User: The target is large ribosomal subunit protein eL27y from Arabidopsis thaliana.

Target sequence: MVKFLKQNKAVILLQGRYAGKKAVIIKSFDDGTSDRRYGHCLVAGLKKYPSKVIRKDSAKKTAKKSRVKCFIKLVNYQHLMPTRYTLDVDLKEVATLDALKSKDKKVTALKEAKAKLEERFKTGKNRWFFTKLRF

Starting nanobody, numbered sequentially along the chain: QGQLVESGGGLVQPGGSLRLSCADAGDGFGIYAMAWYRQAPGKERELVARIFGERNTKYADFVKGRFTISRDNAKSTLYLQMNSLKPEDTAMYYCAREEVTEDNGFSGYWGQGTRVTVSA

Computed backbone of the complex, before any changes:
Amino acid sequence: MVKFLKQNKAVILLQGRYAGKKAVIIKSFDDGTSDRRYGHCLVAGLKKYPSKVIRKDSAKKTAKKSRVKCFIKLVNYQHLMPTRYTLDVDLKEVATLDALKSKDKKVTALKEAKAKLEERFKTGKNRWFFTKLRF
Amino acid sequence: QGQLVESGGGLVQPGGSLRLSCADAGDGFGIYAMAWYRQAPGKERELVARIFGERNTKYADFVKGRFTISRDNAKSTLYLQMNSLKPEDTAMYYCAREEVTEDNGFSGYWGQGTRVTVSA
């Protein structure tokens, strides 16, 4: 049987403040943990998407349009919609459970995740992930 | 893979109500977007309502508060409560299980439909 919710799978959040936003699975806990006795994931996602960049844009305008804002959170399996898409950005060292334990660690993790995601966007790869859903 | 089975259609007078049901025997009902579409004779199929997760709903402009989409994940069933029905609501109504597409829209496949006829 194929697991729907594996590392690097792109997912869409189904509820909460980030409902409708895209995220990538960093780590899955199929059998839960001691403090969360249900299947859940550590995900990193886009709070704010980058804008479309065109050839006519200046370097300054391109840099501004390429900015994102991120979130990192634990999400119940039932609150994630799996997709067929993946995002192979290495966020495992950055987005960790330990990073969620304090505000300072979380701010640092978000800055690093933001940098990695912006770098990926600038390559032109994974365009589906960096584009908003059309409801 | 399961099949979508719509029910609850019928003949009703203007101002009346119907509740459509859609049973989905497929895996993962609770983790997909679900929708109701309709098609009147001579017209293209159009979105009526979409539910994403438990609470994220979208309705076509023509619905204007008359219809309510809901889902019961324990029963793998999608519902459309239709109130204040009008003759222009006469159509075949289809349940759909939707996936995201390359252009960031939604697309899926439909059941066989259930007919709703609203006539004086």
């Amino acid at each position: 049987m194929v697991k729907f919710l594996k590392q690097n799978k792109a997912v869409i959040l189904l509820q909460g403040r980030y409902a409708g936003k895209k995220a990538v699975i960093i780590k899955s806990f199929d059998d839960g943990t001691s403090d969360r006795r249900y299947g859940h994931c550590l995900v990193a996602g886009l709070k704010k998407y980058p804008s479309k960049v065109i050839r006519k844009d200046s370097a300054k305008k391109t840099a501004k349009k390429s900015r994102v804002k991120c979130f990192i959170k634990l999400v119940n399996y039932q609150h994630l919609m799996p997709t067929r898409y993946t995002l192979d950005v290495d966020l495992k060292e950055v987005a960790t459970l330990d990073a969620l334990k304090s505000k300072d660690k979380k701010v640092t993790a978000l800055k690093e995740a933001k940098a990695k995601l912006e770098e990926r966007f600038k390559t032109g790869k994974n365009r589906w992930f960096f584009t908003k859903l059309r409801f | 893979q399961g099949q979508l089975v719509e029910s609850g259609g019928g003949l009703v007078q203007p101002g009346g109500s119907l509740r459509l049901s859609c049973a989905d025997a497929g895996d993962g009902f609770g983790i997909y977007a679900m929708a109701w579409y309709r098609q009147a004779p001579g017209k293209e199929r159009e979105l009526v309502a979409r539910i994403f997760g438990e609470r994220n709903t979208k309705y076509a402009d023509f619905v204007k508060g008359r219809f309510t989409i809901s889902r019961d994940n324990a029963k793998s069933t999608l519902y459309l409560q239709m109130n204040s029905l009008k003759p222009e609501d006469t159509a075949m109504y289809y349940c759909a299980r939707e996936e995201v597409t390359e252009d960031n829209g939604f697309s899926g496949y439909w059941g066989q439909g259930t007919r709703v006829t609203v006539s004086a």

Model: Every structure and outcome here is computed by a prediction model, and none is confirmed by experiment.

User: What do I31F and E102P do to the nanobody?

Model: The variant ranks slightly worse, so the starting design remains the template, the design that receives further swaps. In CDR1, F31 keeps isoleucine's contact with target P82 and adds M1. In CDR3, E102 forms a salt bridge with target R84 and a backbone hydrogen bond to Y85, whereas proline only rests against R84. Neither swap can be blamed alone.

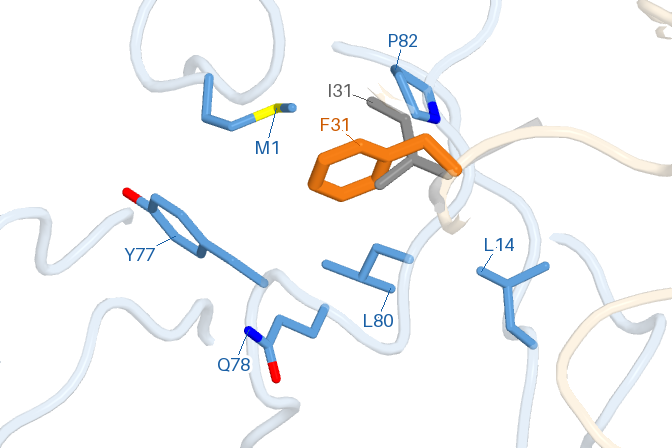
I31F near target M1, L14 and P82, with the old side chain gray, the new one orange and target residues blue. Dashes in these pictures mark polar contacts in a single prediction; some don't hold up in repeat predictions, and the text doesn't count them.

User: What about I31V with A33M?

Model: The rank is essentially unchanged. V31 reaches target M1, L14, Q78 and L80 as well as P82, and its CDR1 neighbor M33 lies against target M81, which alanine only grazes. However, binder D103 loses its salt bridge to target R134, perhaps offsetting the added packing. Neither swap is kept.

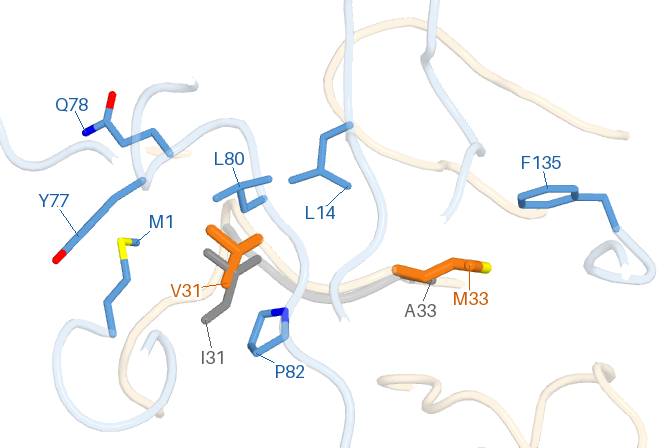
I31V and A33M with target M1, L14, Q78, L80 and P82.

User: How does F52I fare in CDR2?

Model: It ranks level with the template and is set aside. Isoleucine retains the ring's contacts with target L14, M81 and F135 but loses I12, while the salt bridge to target R84 passes from binder E102 to E99. This hydrophobic patch apparently does not require an aromatic partner.

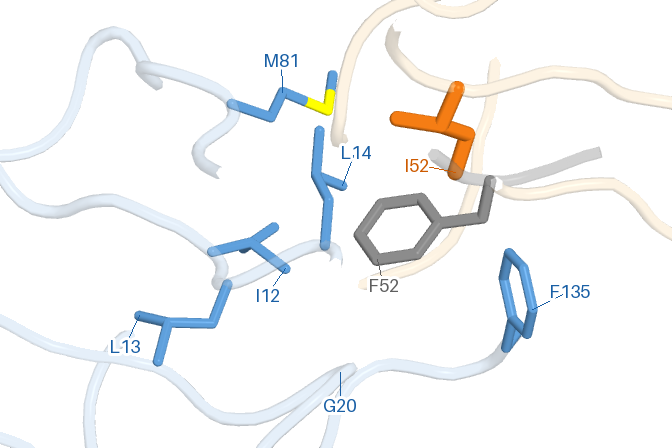
F52I with target I12, L14, M81 and F135.

User: And G53W, next door?

Model: That is a predicted loss, so the template stands. Glycine scarcely meets target L14, while tryptophan spreads over M1, L14, Y77, Q78 and L80 and hydrogen-bonds to the L80 backbone. Meanwhile, binder F52 loses target I12 and F135, and binder V100 loses L133. The bulky ring may gain its contacts by displacing more useful ones.

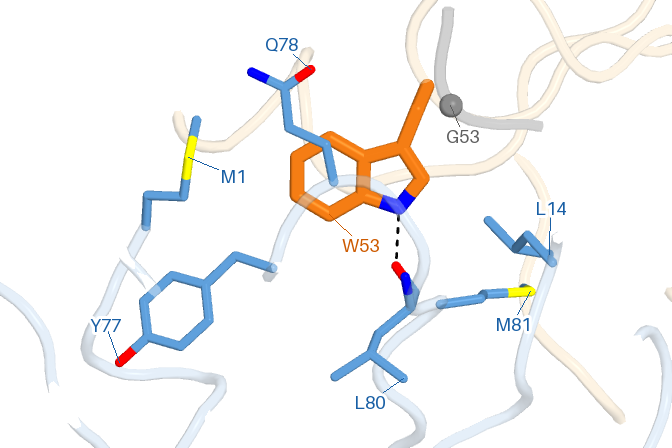
G53W near target M1, Y77 and L80, with the old binder laid onto the new pose.

User: What does E102P do alone?

Model: It makes no appreciable difference and is not kept. Proline gives up the salt bridge to target R84 and the hydrogen bond to Y85. Possibly in compensation, binder V100 gains a backbone hydrogen bond to R84, and binder F106 meets target M81 and L133. The glutamate's charge therefore looks dispensable.

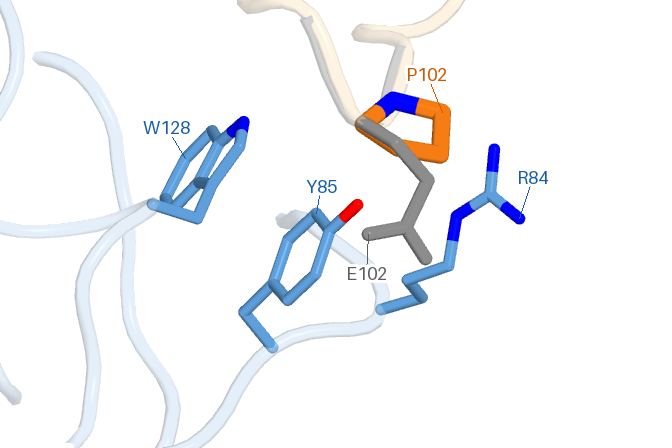
E102P with target R84, Y85 and W128.

User: Suppose I31F is paired with N56L?

Model: This variant ranks higher and becomes the template. F31 trades target P82 for M1 and Q78. In CDR2, N56 only brushes target L14 and A19, but leucine settles against A19 and F135, and binder R50 also gains contact with F135. A nonpolar side chain plausibly suits that methyl group and aromatic ring better than an amide does, though neither swap is tested alone.

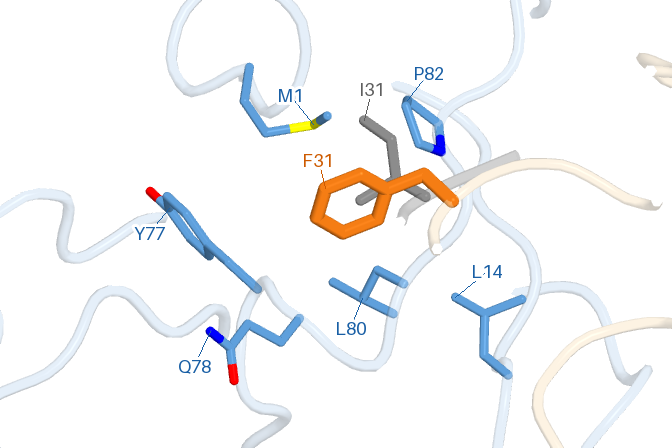
I31F with target M1, Q78 and P82.

User: What follows from E99W and T101V in CDR3?

Model: There is a slight predicted gain, and both swaps join the template. E99 hardly reaches target M81, and W99 has no consistent target contact. Position 101 hydrogen-bonds to target W128 through its backbone with either side chain. The contacts do not explain the improvement.

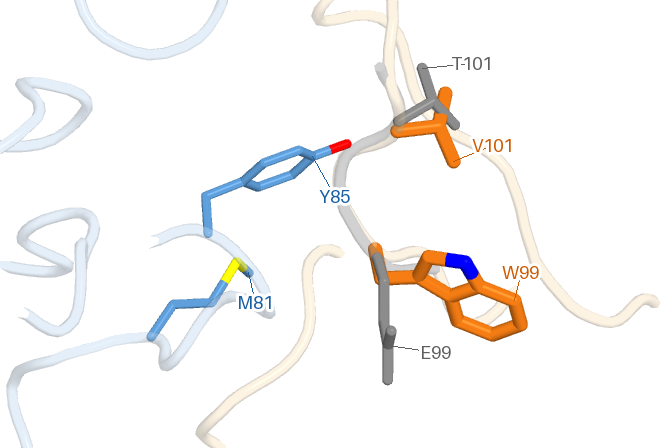
T101V and E99W with target M81 and Y85.

User: What about G30E together with the reversal V101T?

Model: The rank holds about steady, and the template is unchanged. In CDR1, position 30 only skims target L14 as either glycine or glutamate, although binder F31 now touches L14. T101 keeps the backbone bond to target W128, as expected of a bond that does not use the side chain.

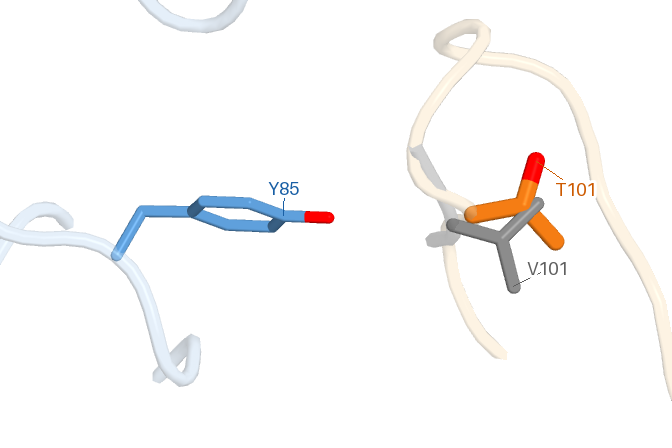
V101T beside target Y85.

User: How do K58L and F106E compare with the template?

Model: By the model, this variant is far less likely to bind, and it is dropped. In the template, K58 in CDR2 and F106 in CDR3 both lie against target F135, and K58 hydrogen-bonds to its backbone. The variant cannot be placed reliably, so its contacts are unknown. Because F135 ends the target chain, removing a positive charge and adding a negative one near its terminal carboxylate may be unfavorable, but the two effects cannot be separated.

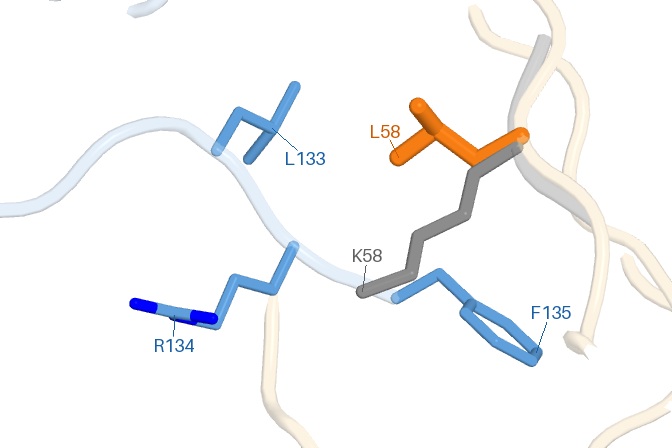
K58L near target L133, R134 and F135, with the old binder superimposed on the new pose.

User: And L56N with N104D?

Model: The predicted loss is large, so neither is kept. The template's L56 touches target F135. Its N104, in CDR3, hydrogen-bonds to target K22 and W128, nestles against W128, T131, K132 and L133, and pairs backbones with R134. No trustworthy arrangement emerges for the variant. Aspartate lacks the amide's hydrogen-bond donor, which could disrupt this network, but the removal of leucine may also contribute.

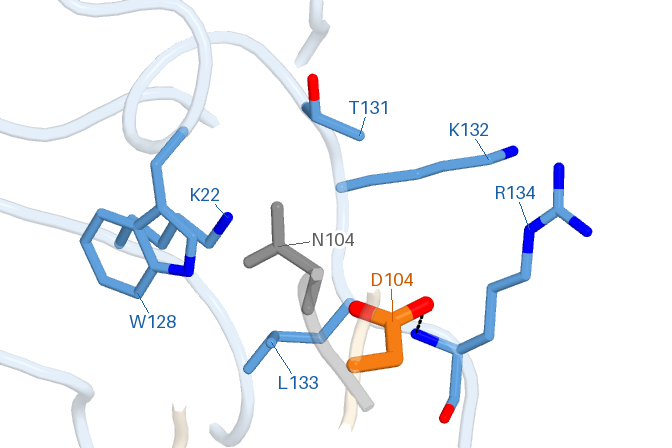
N104D among target K22, W128, T131, K132, L133 and R134.

User: What happens with K58F and V100F?

Model: The variant is far inferior by the score, and the template stays. F58 still touches target F135 but loses lysine's hydrogen bond. In CDR3, V100 fits against target I12, W128 and L133, whereas F100 meets F4, P82, T83 and R84, and the whole nanobody shifts. The ring may be too large for valine's site, although the lost bond could matter as well.

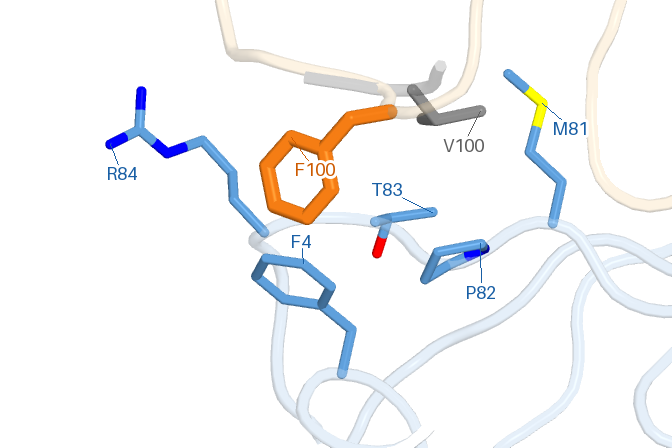
V100F near target F4, P82, T83 and R84, with the old binder overlaid on the new pose.

User: What does G30E do by itself?

Model: It roughly ties with the template and is not adopted. Like glycine, glutamate stays at the fringe of target L14, and it also grazes Q78. Binder E102 loses its packing against target Y85 at little apparent cost. Position 30 seems peripheral enough to tolerate a charge.

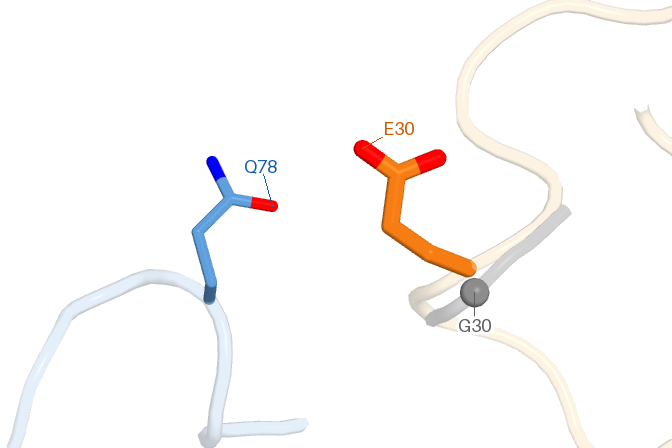
G30E beside target Q78.

User: And G105D, in CDR3?

Model: It ranks far lower, so glycine stays. Aspartate lies against target R134, which glycine only approaches, but binder V101 loses its hydrogen bond to target W128 and binder E102 loses its bonds to Y85. A new bond from binder E54 to target Q15 does not rescue it. Glycine probably permits a loop shape that aspartate disturbs, even with an opposite charge nearby.

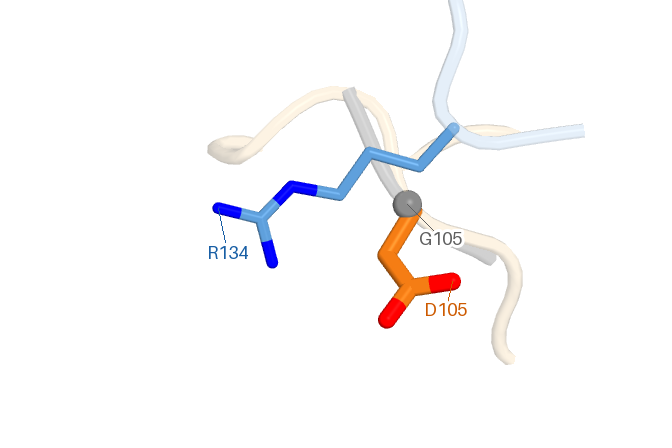
G105D beside target R134.

User: How does F52V do?

Model: It ranks better and becomes the template. Phenylalanine touches target I12, L14, G20, M81 and F135, while valine keeps only F135. Binder V100 gains target T83, and binder R50 loses F135. The contacts offer no clear explanation. A smaller residue may ease the fit in this setting, but F52I is neutral in the starting design, so shrinking the side chain is no general rule.

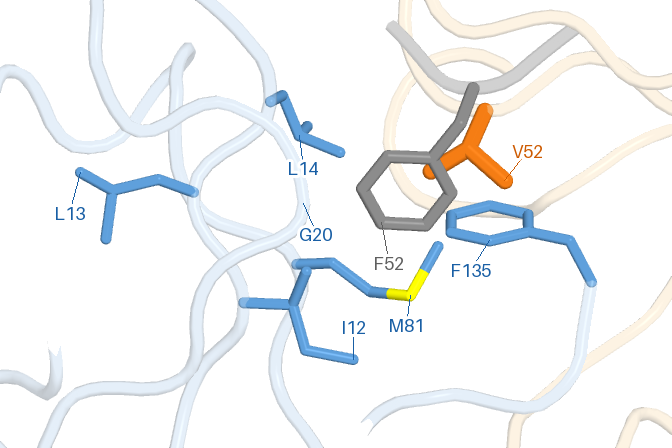
F52V with target I12, L14, G20, M81 and F135.

User: What about V52L with V101T?

Model: The pair is superior by the score and is carried forward. Leucine keeps target F135 and extends to M81, while T101 preserves the backbone bond to W128. Binder R50 regains target F135 and binder F106 adds L133, although F31 loses target Q78 and V100 loses target I12. Leucine's longer reach is a plausible cause, since V101T changes little alongside G30E, but V52L is not tested alone.

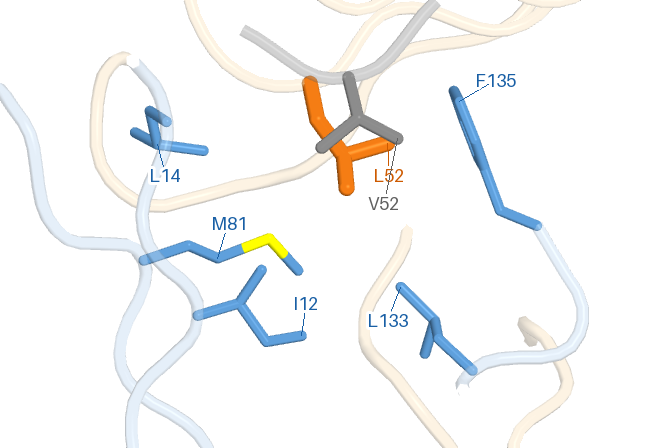
V52L with target I12, L14, M81, L133 and F135.

User: Which design is best overall?

Model: That latest template, which ranks far higher than the start. It carries I31F, F52L, N56L and E99W, with position 101 back to threonine.

Final sequence: QGQLVESGGGLVQPGGSLRLSCADAGDGFGFYAMAWYRQAPGKERELVARILGERLTKYADFVKGRFTISRDNAKSTLYLQMNSLKPEDTAMYYCAREWVTEDNGFSGYWGQGTRVTVSA

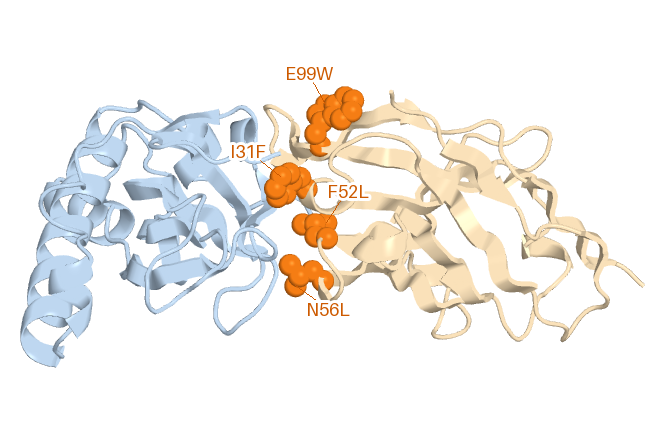
The final complex, with the target pale blue, the binder pale orange and side chains that differ from the start as orange spheres.

User: What does this target want from a binder?

Model: The predictions favor surrounding target F135 with nonpolar L52, L56 and F106, together with R50 and a hydrogen-bonding K58. In CDR3, they favor a compact V100 against target W128 and L133, an amide at 104 bonding to K22 and W128, and glycine at 105. Binder D103 pairs with target R134, and positions 101 and 102 supply backbone bonds while tolerating some change. In CDR1, F31 covers target M1, F4, L5 and P82. Several of these preferences rest on paired swaps or on contacts alone.

The predictions disfavor tryptophan at 53, aspartate at 105, and the combinations that replace K58, enlarge V100 or put an acid at 104 or 106. Added contacts do not reliably raise the rank, so the modelled grip on the target's C-terminal stretch is the first thing to preserve.